# Reading a minibinder interface on the ribonuclease P protein

Let's begin with the surface our binder covers. It belongs to the ribonuclease P protein component from Alphaproteobacteria, and it runs from a helix across neighbouring strands to nearby loops. Positively charged arginines share this patch with small polar side chains and several hydrophobic ones.

Here is the target: MRRLKKRAEFVRVARGSRVGRSAFSLQANDRELVEPGVGFTVTKQTGNSPQRNRIRRRLRAAVKACETHFQPQHDYVLVGRREALSMPFDRLVHELGGAIPKVHARKKN

And here is our starting minibinder, 70 residues long: NEEEEREEAAQIADVIALAYADGSAAGVREFIDVLRGMEVSPKIQPRLDEAIRQLESLLAEAEAREAAQQ

Computed backbone of the complex, before any changes:
Amino acid sequence: MRRLKKRAEFVRVARGSRVGRSAFSLQANDRELVEPGVGFTVTKQTGNSPQRNRIRRRLRAAVKACETHFQPQHDYVLVGRREALSMPFDRLVHELGGAIPKVHARKKN
Amino acid sequence: NEEEEREEAAQIADVIALAYADGSAAGVREFIDVLRGMEVSPKIQPRLDEAIRQLESLLAEAEAREAAQQ
Repeated sequence: MRRLKKRAEFVRVARGSRVGRSAFSLQANDRELVEPGVGFTVTKQTGNSPQRNRIRRRLRAAVKACETHFQPQHDYVLVGRREALSMPFDRLVHELGGAIPKVHARKKN
Repeated sequence: NEEEEREEAAQIADVIALAYADGSAAGVREFIDVLRGMEVSPKIQPRLDEAIRQLESLLAEAEAREAAQQ
């Protein structure tokens, strides 16, 4: 999957659809590029630097485990939450796999 | 309904999180515009208004920080 880096990409996805889970929220919006894109956000209020890095690593690994669930011509953002530090990895993957079809069923903002 | 209101509140919180993660004046301005474009139920409108004020405060801090660095 392509990695989102530009502010404009995060802004565009923020205008799209959203679904919340205890360890993250998942945002999505459509895009013309065939390869799906993914971005990650973990704020300073979520934890200290090592904790934020661990959340990013765990969410990135969960995205890779769910890679076939992400749809072409869409960009996604995961907003990491504190619970992503401690949630068992198998559960994190399961929650993400369930969130992807749900975010596509939601109304755009 | 309560489900819709809960999702509106969560969306506001997620935009706030994105703005803090960006931190630049330009980025915070863009996320303020996202909030201002949201239509929410009347019960959620006060939370949206407060979020806009919160990000306007963050913007002022970012502008001051960037002016001091130039």

Every structure and every verdict on binding here comes from computation, not from measurement. We compare each variant with the baseline, meaning the best design so far, and every swap is in the binder.

## Glutamate 7 to asparagine, alanine 17 to isoleucine, glutamate 39 to lysine

This variant is predicted to bind far better. In the binder's first helix, Asn7 replaces salt bridges to target Arg18 and Arg106 with hydrogen bonds, while binder Glu3 picks up a salt bridge to Arg106. Ile17 rests against target Thr43 and Val79, plausibly filling space that alanine leaves empty. Loop residue Lys39 gains a backbone-to-backbone hydrogen bond with target Asn109. We cannot divide the credit, and all three swaps carry forward.

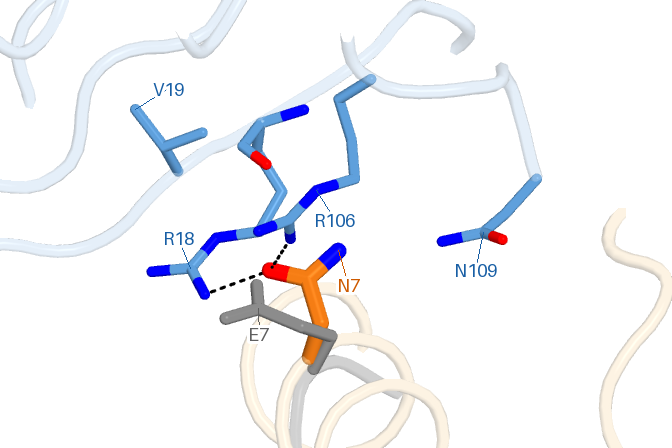
Glutamate 7 to asparagine, old side chain gray and new orange, with target Arg18 and Arg106 in blue. These views use one predicted model apiece and draw its polar contacts as dashes; a bond that most other predictions lack is treated as absent in the text.

## Valine 34 to alanine, lysine 39 to glutamine

Here we expect a far weaker binder. In the baseline, Val34 on the second helix lies against target Ala14 and Arg15, and Lys39 bonds to target Asn109 through its backbone. The variant has no reliable modelled placement, so lost hydrophobic packing is only a plausible explanation. We keep the baseline.

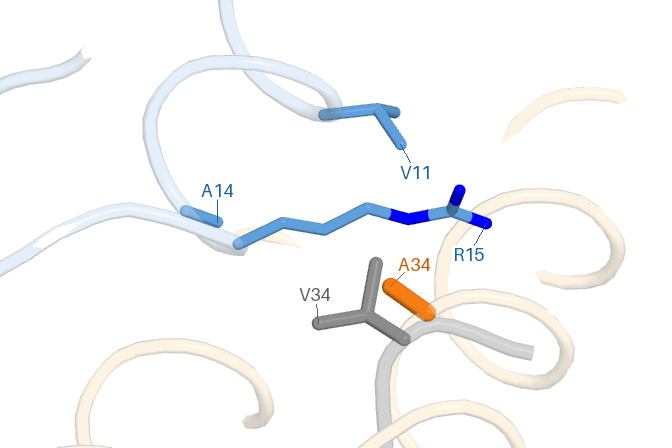
Valine 34 to alanine, beside target Val11, Ala14 and Arg15.

## Glutamate 8 to glutamine, tyrosine 20 to glutamine

This pair is predicted to bind better. Both sit in the first helix, where position 8 still only grazes target Asn109 and position 20 has no consistent partner before or after. Binder Asn7 gains a hydrogen bond to the backbone of target Arg18, so the benefit may be indirect. Both glutamines join the baseline.

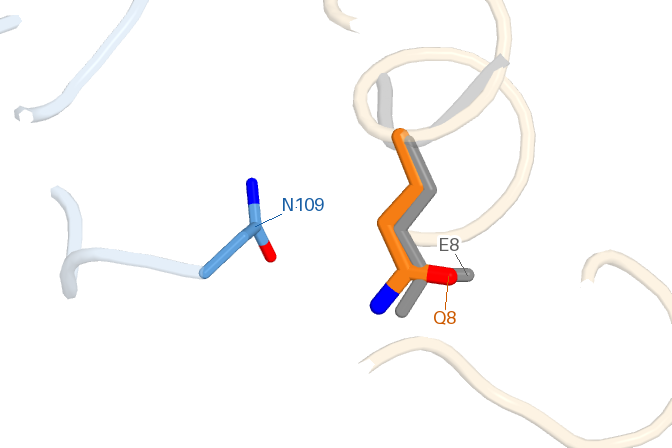
Glutamate 8 to glutamine, near target Asn109.

## Isoleucine 17 to histidine, methionine 38 to arginine

The prediction is far worse binding. His17 keeps target Thr43 but loses Val79, suggesting that a polar ring suits this spot less than a branched hydrocarbon. In the loop, Arg38 bonds to the backbone of target Ala14, whereas methionine merely brushes target Asn109. Meanwhile, binder Gln11 loses its hydrogen bonds to both those residues. Neither swap stays.

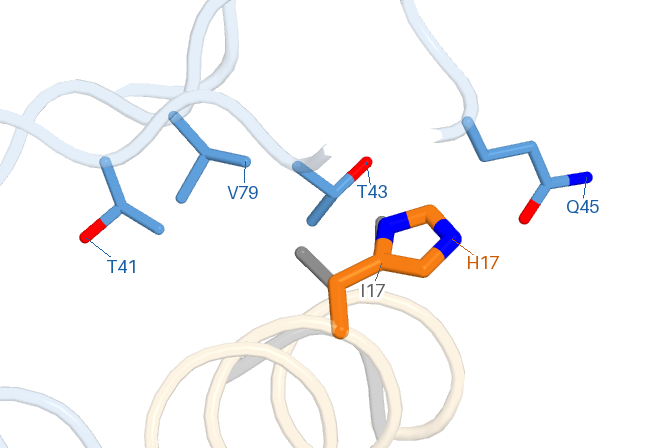
Isoleucine 17 to histidine, with target Thr43 and Val79.

## Glutamine 11 to asparagine, lysine 39 to tyrosine

This variant is expected to be a weaker binder. From the first helix, Gln11 hydrogen-bonds to the target backbone at Ala14 and Gly16. Asparagine retains target Arg18 and Asn109 but loses those backbone bonds, probably because it is one carbon shorter. Tyr39 also gives up a faint contact with target Asn109. The baseline stands.

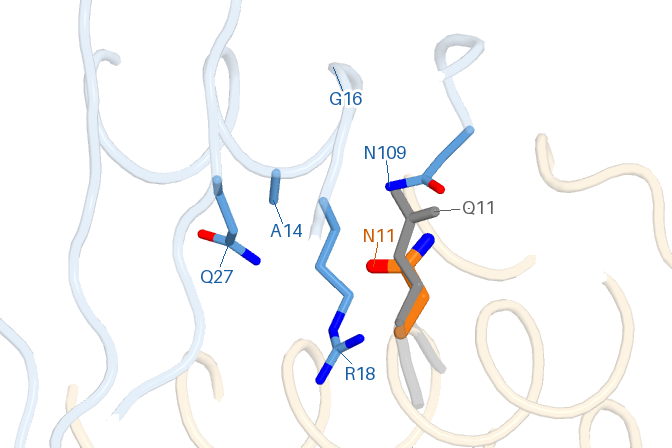
Glutamine 11 to asparagine, among target Ala14, Gly16, Arg18 and Asn109.

## Alanine 10 to arginine, aspartate 14 to glycine, phenylalanine 31 to valine

Together, these are predicted to make binding far worse. With no dependable model of the complex, we reason from the baseline. There, binder Asp14 forms a salt bridge with target Arg18 and a hydrogen bond with Ser25, while binder Phe31 covers target Phe10 and Val11. The swaps remove that acid and that ring, and may put a positive charge beside Arg18. We take none forward.

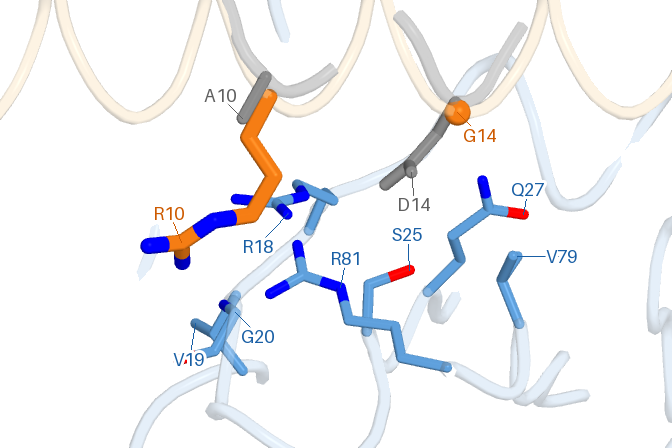
Aspartate 14 to glycine and alanine 10 to arginine, laid onto the baseline pose near target Arg18 and Ser25.

## Alanine 10 to glycine, serine 24 to alanine

We expect a stronger binder from this pair. Position 10 remains at the fringe of target Arg18, and loop position 24 actually gives up its hydrogen bond to target Arg7. Binder Asp14 gains contact with target Val79, perhaps because the helix settles differently, but the swapped residues' own contacts do not explain the gain. Both swaps enter the baseline.

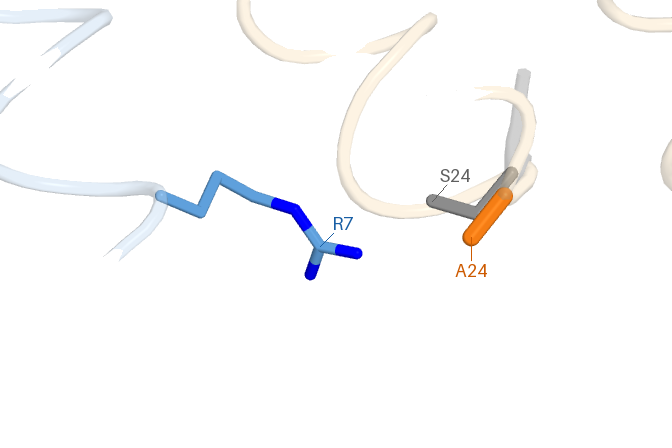
Serine 24 to alanine, beside target Arg7.

## Asparagine 7 to glutamine, glutamine 11 to arginine

This combination is predicted to bind worse. Gln7 still hydrogen-bonds to target Arg18, but loses the bonds to that residue's backbone and to target Arg106. Binder Arg11 preserves the backbone bonds to target Ala14 and Gly16 but drops Asn109. Longer side chains seem to fit this polar network less well, and we leave both behind.

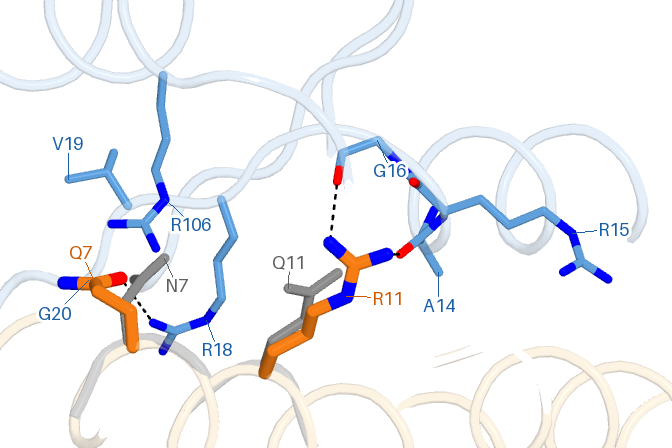
Glutamine 11 to arginine and asparagine 7 to glutamine, with target Ala14, Gly16, Arg18 and Arg106.

## Glutamine 11 to tyrosine, leucine 18 to tyrosine

The result is expected to be a far weaker binder. Tyr11 trades glutamine's hydrogen bonds for contacts with target Val11, Ala14 and Arg15. Tyr18 reaches beyond target Thr41 to Phe10, Ala14 and Gln27. But the whole binder shifts: its Glu3 loses the salt bridge to target Arg106, and its Asn7 loses the bonds to target Arg18. The new contacts apparently cannot repay those losses, so the baseline holds.

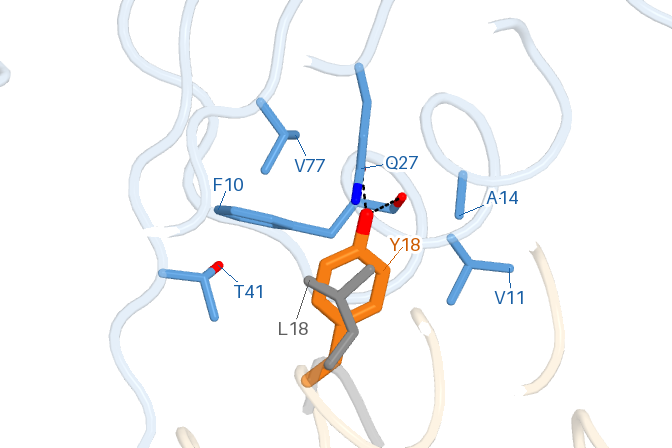
Leucine 18 to tyrosine, among target Phe10, Ala14, Gln27 and Thr41.

## Glutamate 3 to isoleucine, alanine 21 to leucine, aspartate 33 to tryptophan

Predicted binding is far worse, and no trustworthy arrangement emerges. Isoleucine cannot reproduce the salt bridge from binder Glu3 to target Arg106. In the baseline, Ala21 and Asp33 only skim target Thr41 and Arg15, respectively. Lost charge pairing or added bulk could be responsible, and we keep none of the swaps.

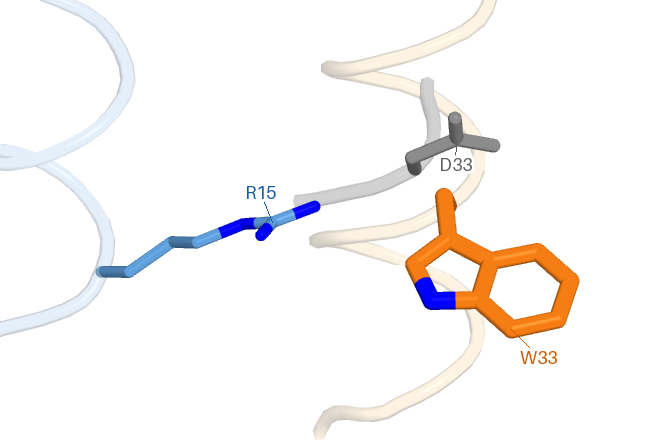
Aspartate 33 to tryptophan, near target Arg15.

## Leucine 18 to methionine, glutamine 20 to asparagine

This variant is predicted to bind about as well as the baseline. Flexible Met18 keeps leucine's contact with target Thr41 and adds Phe10, Ala14 and Gln27. Asn20 loses a glancing contact with target Gln45, and binder Asp22 loses its packing against target Arg7. Touching more residues brings no clear advantage here, so the baseline is unchanged.

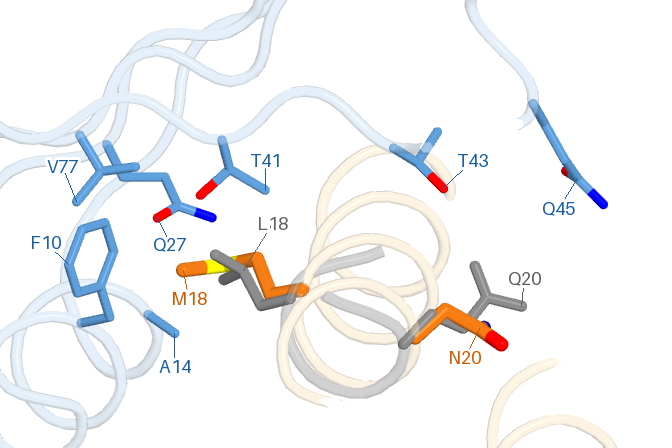
Leucine 18 to methionine and glutamine 20 to asparagine, with target Phe10, Thr41, Thr43 and Gln45.

## Glutamate 3 to arginine, asparagine 7 to tryptophan

A far weaker binder is expected here. Arg3 loses the salt bridge to target Arg106, as we might anticipate from like charges. Trp7 still leans on Arg106 but makes none of asparagine's hydrogen bonds to it or to target Arg18. This end of the helix appears to need polar partners for those arginines. We drop both swaps.

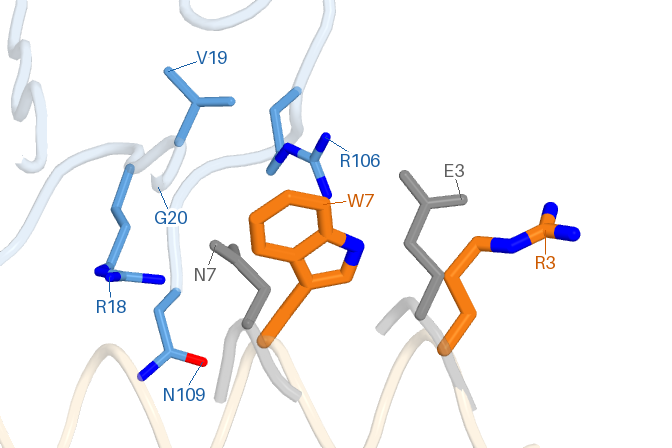
Asparagine 7 to tryptophan and glutamate 3 to arginine, with target Arg18 and Arg106.

## Glutamine 8 to alanine, phenylalanine 31 to tyrosine

Predicted binding is essentially unchanged. Position 8 brushes target Asn109 with either side chain. Tyr31 retains target Val11 while losing Phe10, which suggests that a similar aromatic ring is tolerated on the second helix. We stay with the baseline.

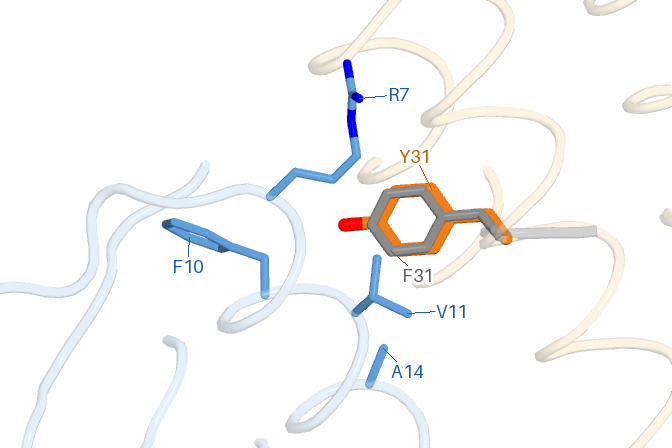
Phenylalanine 31 to tyrosine, beside target Phe10 and Val11.

## Arginine 6 to alanine, valine 34 to glutamate, methionine 38 to glutamate

This trio is predicted to bind far worse, and its position on the target is uncertain. Binder Arg6 and Met38 have no regular target partners in the baseline, so suspicion falls on position 34. Even near an arginine, a charged group may be a poor substitute for valine's packing against target Ala14 and Arg15. Nothing carries forward.

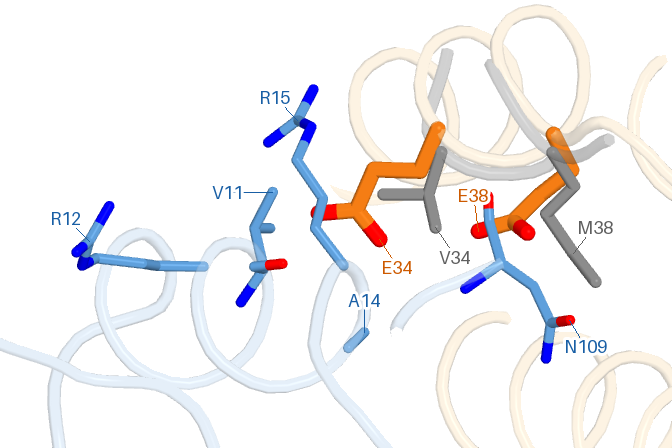
Valine 34 to glutamate and methionine 38 to glutamate, overlaid on the baseline pose with target Ala14, Arg15 and Asn109.

## Glycine 10 to tyrosine, valine 34 to isoleucine

We expect a far weaker binder, with no convincing bound structure to inspect. Tyrosine adds a large ring where binder Gly10 just reaches target Arg18, and isoleucine adds a carbon against target Ala14 and Arg15. Crowding at either site is possible, so we cannot blame one alone. The baseline remains.

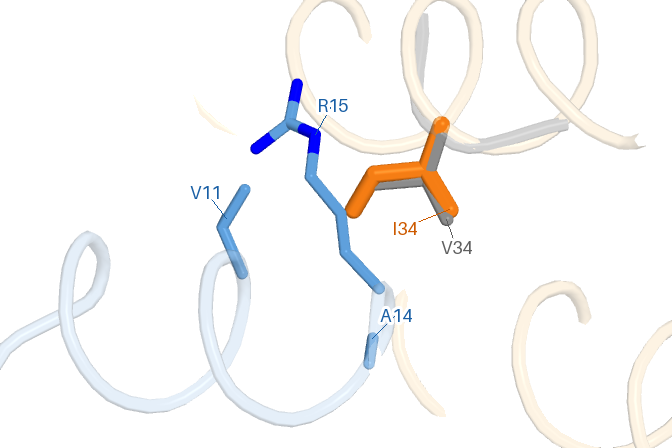
Valine 34 to isoleucine, placed on the baseline pose beside target Val11, Ala14 and Arg15.

## Glutamine 11 to aspartate, valine 34 to glutamine

Binding is predicted to be far worse, and the complex cannot be modelled reliably. Aspartate is shorter than glutamine and lacks its hydrogen-bond donor, which would probably disrupt the bonds to target Ala14 and Gly16. Gln34 puts a polar group where valine meets target Ala14 and Arg15. We set both aside.

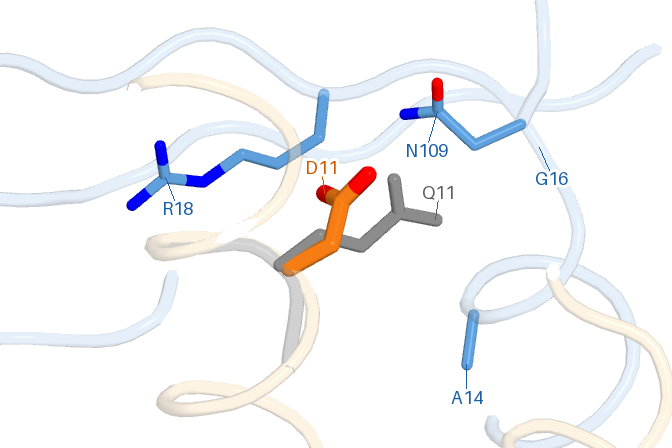
Glutamine 11 to aspartate, laid onto the baseline pose with target Ala14, Gly16, Arg18 and Asn109.

## Isoleucine 17 to histidine, alanine 21 to tyrosine

This variant is expected to be a weaker binder. Histidine again holds target Thr43 without Val79, and Tyr21, for all its size, only grazes target Thr41 and Val42. Binder Asp14 also loses Val79, and binder Phe31 loses target Phe10. Both histidine variants point toward isoleucine here, though neither isolates the swap. We retain the baseline.

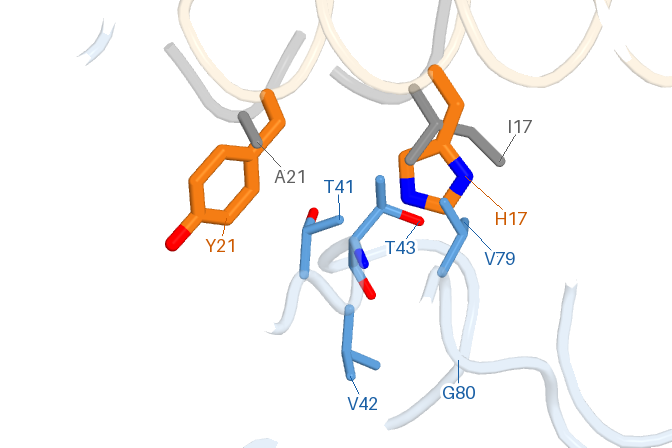
Isoleucine 17 to histidine and alanine 21 to tyrosine, with target Thr41, Val42, Thr43 and Val79.

## Alanine 26 to leucine, aspartate 33 to leucine

The prediction is about level with the baseline. On the second helix, Leu26 turns a light touch on target Arg7 into packing, while position 33 stays at the edge of target Arg15. These peripheral sites seem to tolerate leucine without rewarding it, and neither swap is adopted.

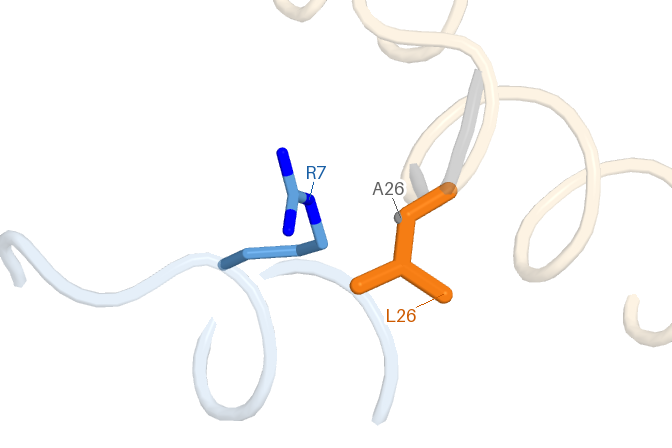
Alanine 26 to leucine, beside target Arg7.

## Leucine 18 to arginine, glutamine 20 to serine, methionine 38 to tryptophan

This set is predicted to bind worse. The binder's new Arg18 adds a hydrogen bond to target Thr41 and contact with Phe10. Trp38 reaches target Asn109, while Ser20 loses faint contacts with target Thr43 and Gln45. Elsewhere, binder Phe31 gains target Ala14, but binder Gln11 loses its bond to that residue, Val34 its packing there, and Asp14 its contact with target Val79. Those losses may outweigh the gains, and the baseline stays.

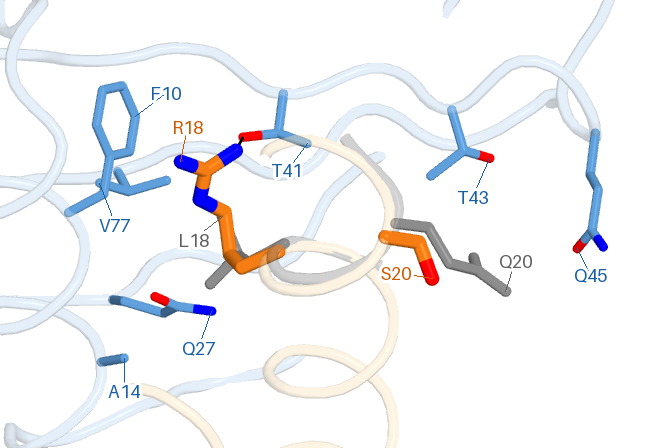
Leucine 18 to arginine and glutamine 20 to serine, with target Phe10, Thr41, Thr43 and Gln45.

## What this target wants from a binder

The best design overall is the baseline formed by alanine 10 to glycine and serine 24 to alanine: NEEEERNQAGQIADVIILAQADGAAAGVREFIDVLRGMKVSPKIQPRLDEAIRQLESLLAEAEAREAAQQ

It also carries Asn7, Gln8, Ile17, Gln20 and Lys39. It is predicted to bind far better than the start, and its interface is modelled with confidence.

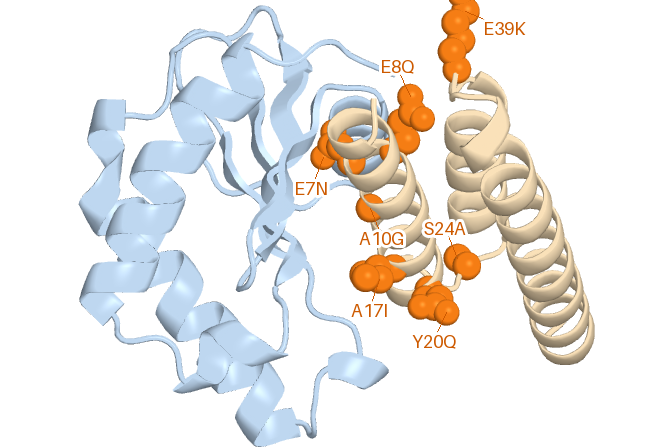
The final complex, target pale blue and binder pale orange, with side chains that differ from the start as orange spheres.

So what do the predictions favor? Along the first helix, they favor acids and amides with the reach to meet their partners. Binder Glu3, Asp14 and Asp22 pair with target Arg106, Arg18 and Arg7, respectively. The short amide of Asn7 links target Arg18 and Arg106, while the longer Gln11 reaches the target backbone at Ala14 and Gly16.

Beside that network, they favor fitted hydrophobic side chains: Ile17 on target Thr43 and Val79, leucine or methionine at 18 on target Thr41, an aromatic ring at 31 alongside Glu30 on target Val11, and compact Val34 on target Ala14 and Arg15. Binder position 10 fares best when small.

They disfavor variants that remove the acids at binder positions 3 and 14, resize the amides at 7 and 11, put histidine at 17 or replace Val34, although each of those swaps comes with others. Above all, they disfavor buying new contacts at the expense of the existing hydrogen-bond network.